Client: The target is an anti-sigma factor antagonist from Actinokineospora, and the binder is a 70-residue minibinder.

Target sequence: MNNEPVTATVERGEGRVVVRVSGEVDMATAPVLAEALDRAFTGGDPARVVVDLTGVSFFASSGLALLAQTSARARDTDTDVVVVVAPGGPTERAITVTSMDRSIRVVHDLAGATSDSA

Starting design: MRISLEEFYEREKGFDKAVYEEYPGYAYVILIKQIGDKLLYQFWRVDYKKKTADLLEEYILPIPPEFANN

How does this design sit?

Consultant: The complexes are models, so every structure and binding outcome here is a prediction. The binder lays a beta sheet across a largely helical surface. Its Ile30, Phe43, Tyr59 and Leu61 cover the target helix running through Ser61, Leu64, Ala65, Ala68 and Ser71. Its Val19, Ile32 and Tyr41 gather around target Thr98, while Glu21 hydrogen-bonds to target Ser61. A binder loop carrying Ile63, Pro64 and Phe67 follows the target from Arg102 to Arg105.

Client: Take the start as the running best, to be replaced only when a mutant outranks it. What happens with leucine 39 to tyrosine and isoleucine 63 to glutamine in the binder?

Consultant: Leu39 grazes target Ser99 and Arg102, and Ile63 rests on that arginine. The mutant ranks far lower. Tyr39 now leans on Arg102, but Gln63 hardly reaches it, and hydrogen bonds from binder Gln34 and Pro62 disappear. The pair may unsettle the loop's fit.

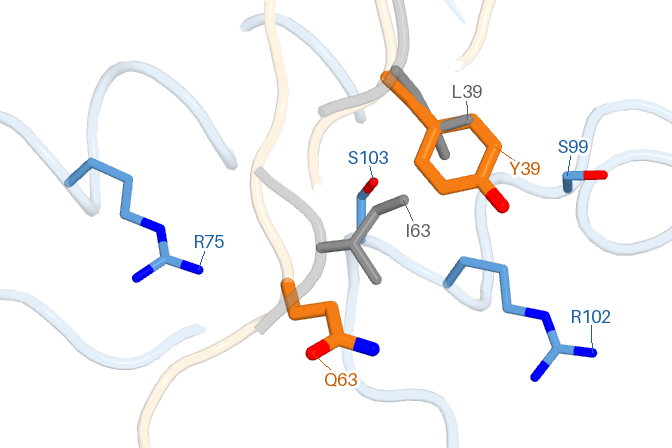
Leucine 39 to tyrosine and isoleucine 63 to glutamine near target Ser99, Arg102 and Ser103, with old side chains gray, new ones orange and target residues blue. Only one of the repeated predictions is pictured each time, with dashes for its possible hydrogen bonds; the text goes by what most predictions agree on, which may be fewer bonds.

Client: And glutamate 21 to arginine with leucine 61 to tyrosine?

Consultant: Glu21 touches target Ala60 and bonds to Ser61; Leu61 nestles among target Ala68, Ser71 and Ser103. This is a much poorer predicted binder. No reliable binding position emerges, so the new contacts are unknown. Either the charge reversal or the bulky ring could be responsible.

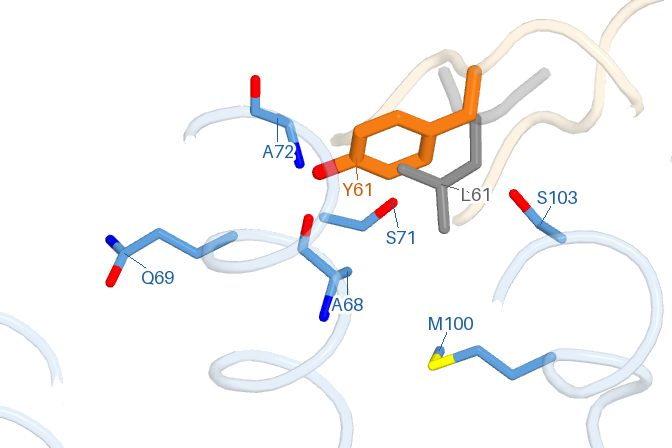
Leucine 61 to tyrosine, overlaid on the earlier design's pose, near target Ala68, Ser71 and Ser103.

Client: What about aspartate 37 to glycine and arginine 45 to phenylalanine?

Consultant: Neither loop residue Asp37 nor strand residue Arg45 keeps in contact with the target. The pair is computed to be favorable and becomes the running best. The new residues also make no lasting contact. Binder Tyr28 gains a touch on target Ser61, while Glu21 loses its bond to that serine's side chain. These shifts don't explain the gain; perhaps glycine eases a turn or phenylalanine suits the sheet.

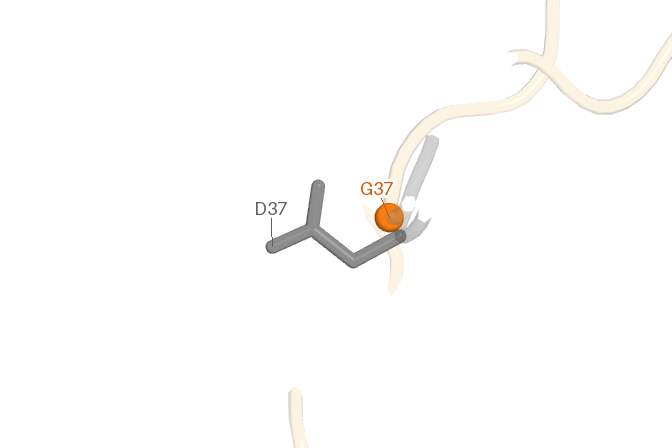
Aspartate 37 to glycine, with no target residue near enough to show.

Client: On that background, how do isoleucine 60 to glutamate and proline 64 to asparagine fare?

Consultant: Ile60 has no stable partner, and Pro64 now only brushes target Arg102 and Ser103. The mutant is expected to be a stronger binder, and both mutations join the running best. Glu60's backbone bonds to target Arg75, and Asn64 forms a backbone-to-backbone hydrogen bond with Arg102. Binder Leu61's backbone also bonds to target Ser103, Leu39 settles against Arg102, and Glu21 recovers its lost bond. Replacing proline supplies a backbone NH, which plausibly helps, though neither mutation is isolated.

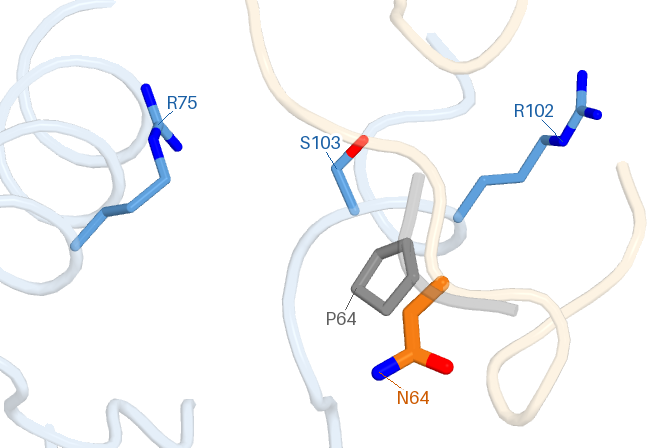
Proline 64 to asparagine beside target Arg75, Arg102 and Ser103.

Client: Suppose we change glutamine 34 to asparagine and glutamate 60 to glutamine.

Consultant: Gln34 by now just skims target Arg102, and Glu60 has its backbone bond to Arg75. The ranking is essentially unchanged, so the running best stays. Asn34 remains marginal, and Gln60 loses the bond, suggesting that this bond and the negative charge are dispensable.

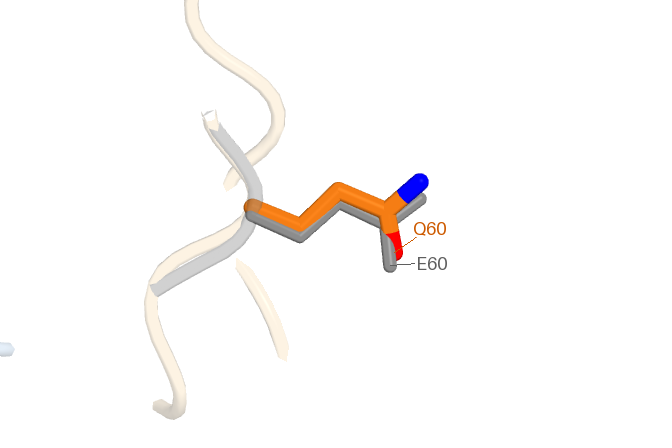
Glutamate 60 to glutamine, with no target residue close enough to draw.

Client: What of phenylalanine 43 to leucine plus isoleucine 63 to leucine?

Consultant: Phe43 spans target Leu64, Ala65 and Ala68, while Ile63 lies against Arg102. The combination is computed to be strongly unfavorable. Leu63 still meets the arginine, but Leu43 retains only Ala65, and binder Ile30 slips off target Leu64. Small alanines leave a flat helix face that a broad ring probably covers better.

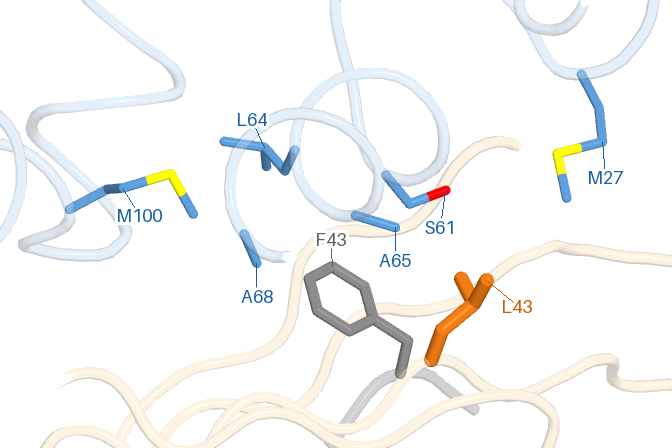
Phenylalanine 43 to leucine opposite target Leu64, Ala65 and Ala68.

Client: How about glutamate 21 to glutamine with glutamine 34 to isoleucine?

Consultant: Glu21 bonds to both the backbone and side chain of target Ser61; Gln34 is at the fringe of Arg102. This mutant ranks lower. Gln21 keeps the backbone bond but not the other, and Ile34 stays peripheral. Ser61 lies at the start of a helix, where exposed NH groups welcome a carboxylate, so losing the charge may matter.

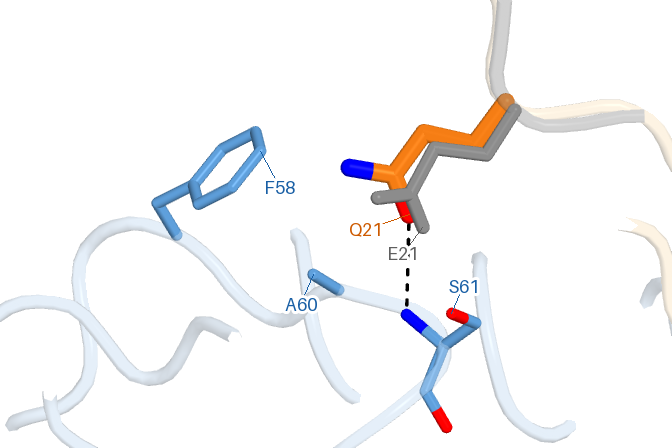
Glutamate 21 to glutamine near target Phe58, Ala60 and Ser61.

Client: And isoleucine 32 to valine together with glutamate 60 to lysine?

Consultant: Ile32 presses on target Thr98, and Glu60's backbone meets Arg75. Predicted binding is about level, and neither mutation is kept. Val32 only grazes the threonine, Lys60 has no consistent contact, and binder Lys17 gains a bond to target Ser99. Even reversing the charge at position 60 seems tolerable.

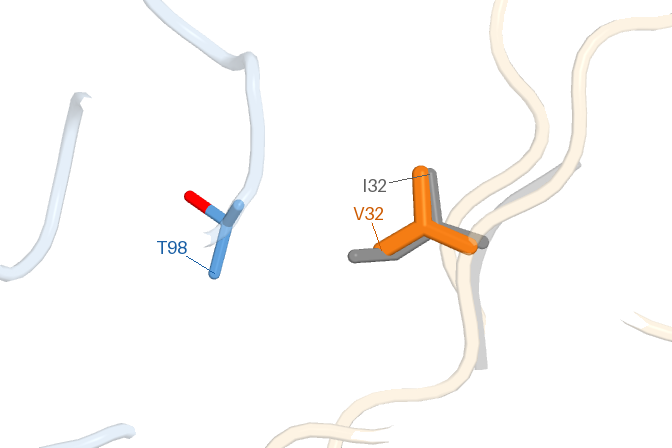
Isoleucine 32 to valine next to target Thr98.

Client: What do leucine 61 to glutamine and asparagine 70 to glutamine do?

Consultant: Leu61 sits against target Ala68, Ser71 and Ser103, with its backbone bonded to the last; terminal Asn70 brushes Arg102. The result is a poorer predicted binder. Gln61 gives up Ser71 and the backbone bond, and Gln70 drifts free. A polar amide likely suits this recess less well than leucine.

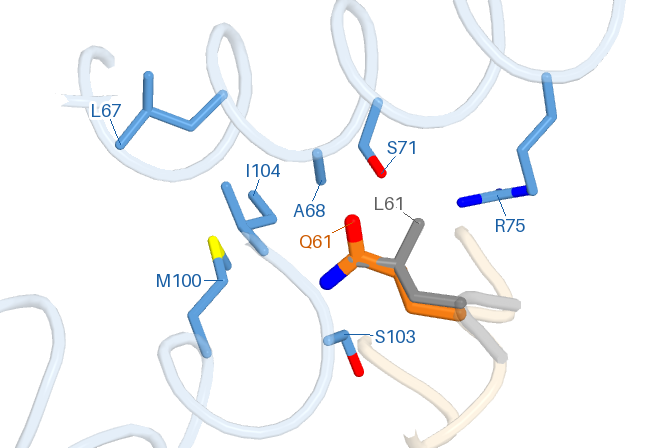
Leucine 61 to glutamine among target Ala68, Ser71, Met100 and Ser103.

Client: Consider phenylalanine 43 to tyrosine and tyrosine 59 to histidine.

Consultant: Phe43 covers target Leu64, Ala65 and Ala68, and Tyr59 covers Ala68 and Gln69. Together the mutations are computed to be unfavorable. His59 keeps the same partners, but Tyr43 shifts toward target Ser61 and hydrogen-bonds to Ser62, leaving Leu64 and Ala68. Binder Tyr41 also loses contact with target Thr98. The new hydroxyl may draw the ring away from more useful nonpolar packing.

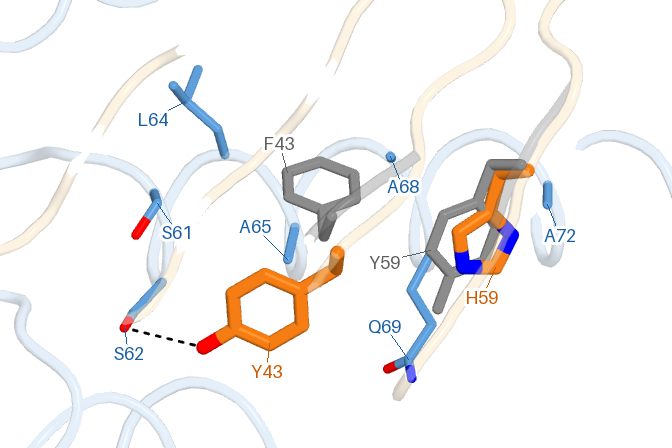
Phenylalanine 43 to tyrosine and tyrosine 59 to histidine along target Ser62, Leu64, Ala65, Ala68 and Gln69.

Client: What if we make glutamate 21 to aspartate and phenylalanine 67 to leucine?

Consultant: Glu21 holds target Ser61, while Phe67 lies along the target from Arg102 to Arg105. A weaker binder is expected. Asp21 keeps the charge but loses the hydrogen bonds, and Leu67 no longer reaches Arg102. Both replacements are smaller, so lost reach is a plausible cause.

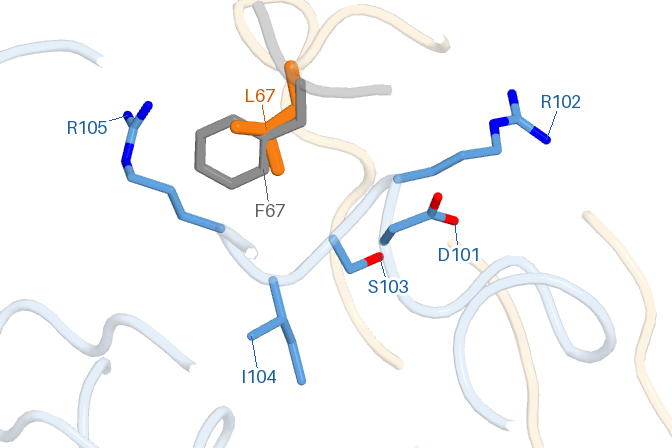
Phenylalanine 67 to leucine beside target Arg102, Ser103, Ile104 and Arg105.

Client: How does glutamate 60 to tyrosine with leucine 61 to arginine compare?

Consultant: Glu60's backbone bonds to target Arg75, and Leu61 occupies the recess by Ala68, Ser71 and Ser103. The mutant ranks much lower. Tyr60 makes no lasting contact. Arg61 bonds to Ser71 and touches Ala72, but leaves Ala68 and Ser103 and brings its positive charge close to Arg75. Repulsion and lost packing probably outweigh the new bonds.

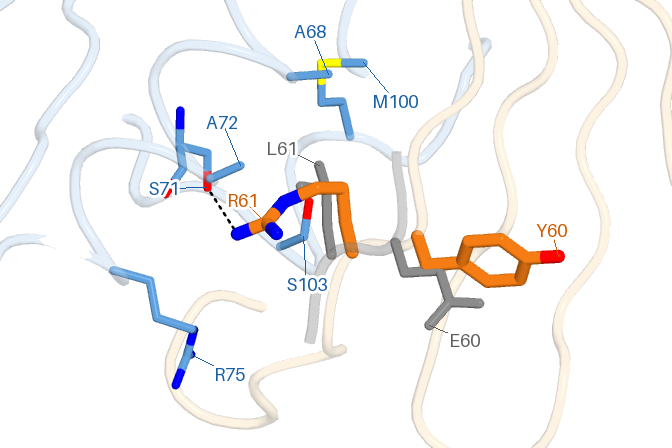
Leucine 61 to arginine and glutamate 60 to tyrosine near target Ser71, Ala72 and Arg75.

Client: And leucine 39 to tyrosine paired with phenylalanine 67 to tyrosine?

Consultant: Leu39 contacts target Ser99 and Arg102, and Phe67 the stretch from Arg102 to Arg105. Predicted binding is weaker. Both tyrosines keep those partners, so their own contacts offer no explanation. Elsewhere, binder Tyr41, Phe43 and Leu61 lose contact or bonding with target Ser99, Ala68 and Ser71 respectively, hinting that the sheet sits less snugly.

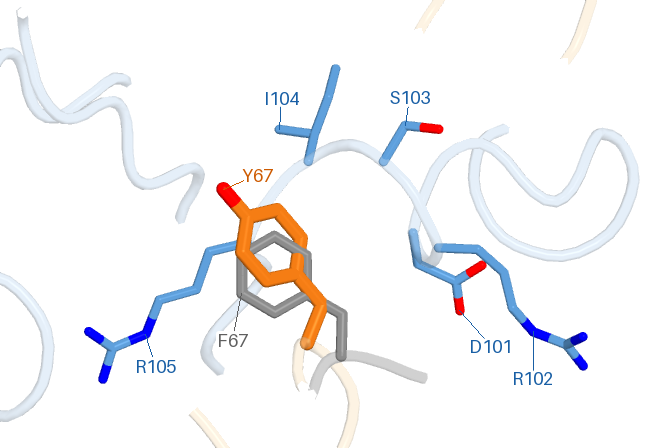
Phenylalanine 67 to tyrosine against target Arg102, Ser103, Ile104 and Arg105.

Client: What about valine 19 to proline with isoleucine 32 to valine?

Consultant: Both original residues rest on target Thr98. This mutant ranks lower. Both replacements still touch it, but binder Tyr41 loses its bond to target Ser99 and Phe43 comes off Leu64. Val32 appeared earlier without a net penalty, so suspicion falls on proline, which lacks a backbone NH and tends to distort strands.

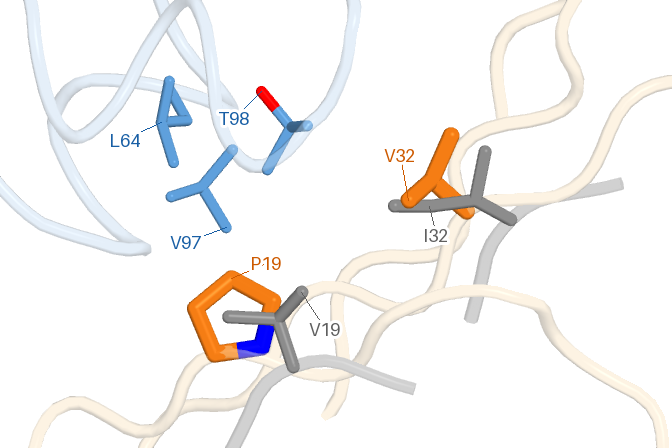
Valine 19 to proline and isoleucine 32 to valine near target Leu64, Val97 and Thr98.

Client: Then glutamate 60 to tyrosine with isoleucine 63 to aspartate?

Consultant: Glu60 bonds through its backbone to target Arg75, and Ile63 leans on Arg102. The pair is computed to be unfavorable. Tyr60 preserves the bond and Asp63 forms a salt bridge with Arg102, but binder Leu61 loses its backbone bond to target Ser103. An exposed salt bridge may not repay the loss of isoleucine's nonpolar contact.

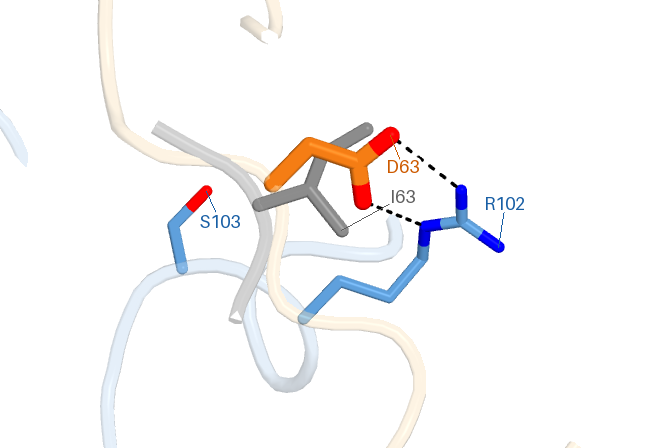
Isoleucine 63 to aspartate beside target Arg102 and Ser103.

Client: How do valine 19 to leucine and isoleucine 63 to tyrosine turn out?

Consultant: Val19 meets target Thr98, and Ile63 meets Arg102. The mutant is expected to be a much weaker binder. Leu19 adds target Val97, and Tyr63 both touches and hydrogen-bonds to Arg102. However, binder Leu39 loses that arginine, and Leu61 loses its bond to target Ser103. The larger side chains may displace their neighbors, though the contacts hardly account for so large a drop.

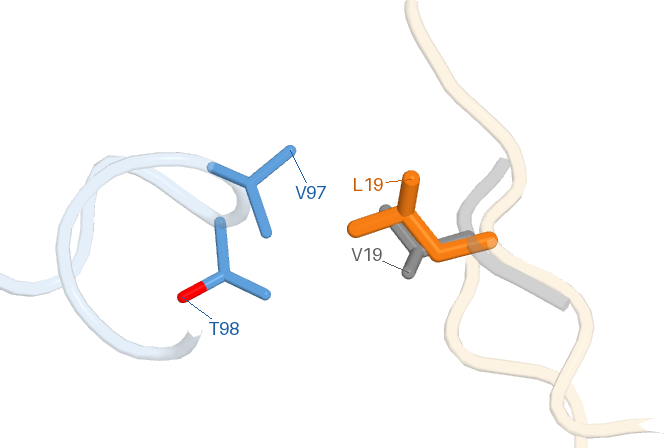
Valine 19 to leucine facing target Val97 and Thr98.

Client: What comes of tyrosine 28 to leucine and phenylalanine 67 to tryptophan?

Consultant: Tyr28 touches target Met27, and Phe67 runs from target Arg102 to Arg105. The ranking barely moves, leaving the running best in place. Leu28 keeps Met27 and adds Ser61, while Trp67 keeps its partners apart from Arg102. Binder Glu21 loses its bond to the Ser61 side chain. Both positions may accept other hydrophobic residues, or gains and losses may cancel.

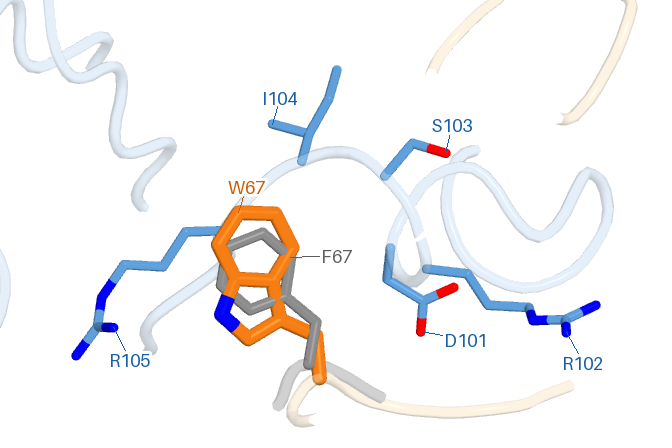
Phenylalanine 67 to tryptophan alongside target Arg102, Ser103, Ile104 and Arg105.

Client: And tyrosine 59 to histidine with leucine 61 to valine?

Consultant: Tyr59 lies over target Ala68 and Gln69, and Leu61 fits against Ala68, Ser71 and Ser103. This is a far poorer predicted binder. His59 retains its partners, but Val61 loses Ser71 and the backbone bond to Ser103. Valine probably underfills the recess, although histidine appears in both lower-ranking mutants at position 59 and may share the blame.

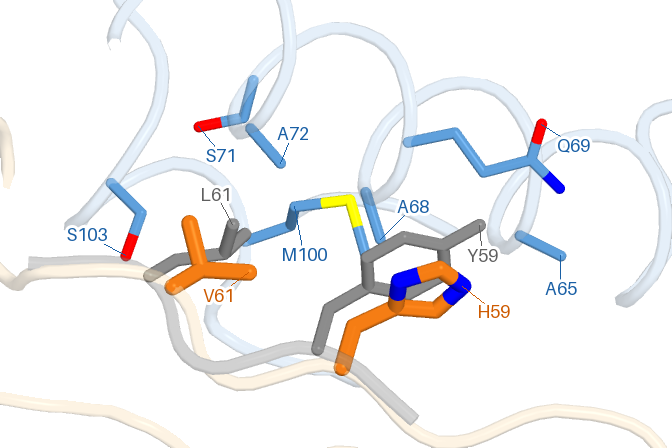
Leucine 61 to valine and tyrosine 59 to histidine near target Ala68, Gln69, Ser71 and Ser103.

Client: Which design is best overall?

Consultant: The one carrying aspartate 37 to glycine, arginine 45 to phenylalanine, isoleucine 60 to glutamate and proline 64 to asparagine. It ranks far higher than the start, and its interface is predicted with confidence.

Final sequence: MRISLEEFYEREKGFDKAVYEEYPGYAYVILIKQIGGKLLYQFWFVDYKKKTADLLEEYELPINPEFANN

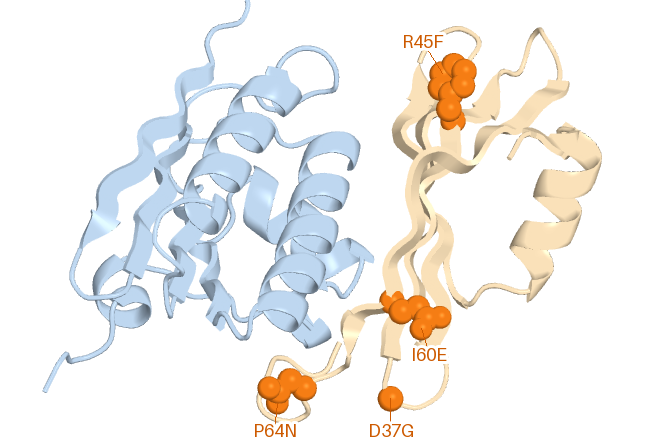
The whole final complex, with the target pale blue, the binder pale orange and side chains that differ from the start as orange spheres.

Client: So what does this target want from a binder?

Consultant: The predictions favor nonpolar cover for the target helix around Leu64, Ala68 and Ser71: phenylalanine at binder position 43 and leucine at 61, flanked by Ile30 and Tyr59. Every mutant altering 43, 59 or 61 ranks lower, though each carries paired mutations. Around target Thr98, they favor compact, branched residues at binder 19 and 32, beside Tyr41 and its bonds to the target backbone. Glutamate at binder 21 offers both charge and reach toward target Ser61.

Along target Arg102 to Arg105, the favored binder has leucine at 39, isoleucine at 63, asparagine at 64 with its backbone free to bond, and phenylalanine or perhaps tryptophan at 67. Position 60 appears fairly permissive.

The predictions argue against proline in the strand at 19, a positive charge at 61 near target Arg75, and smaller side chains at 21, 43 or 61. They also discourage trading close nonpolar packing for an extra hydrogen bond or salt bridge.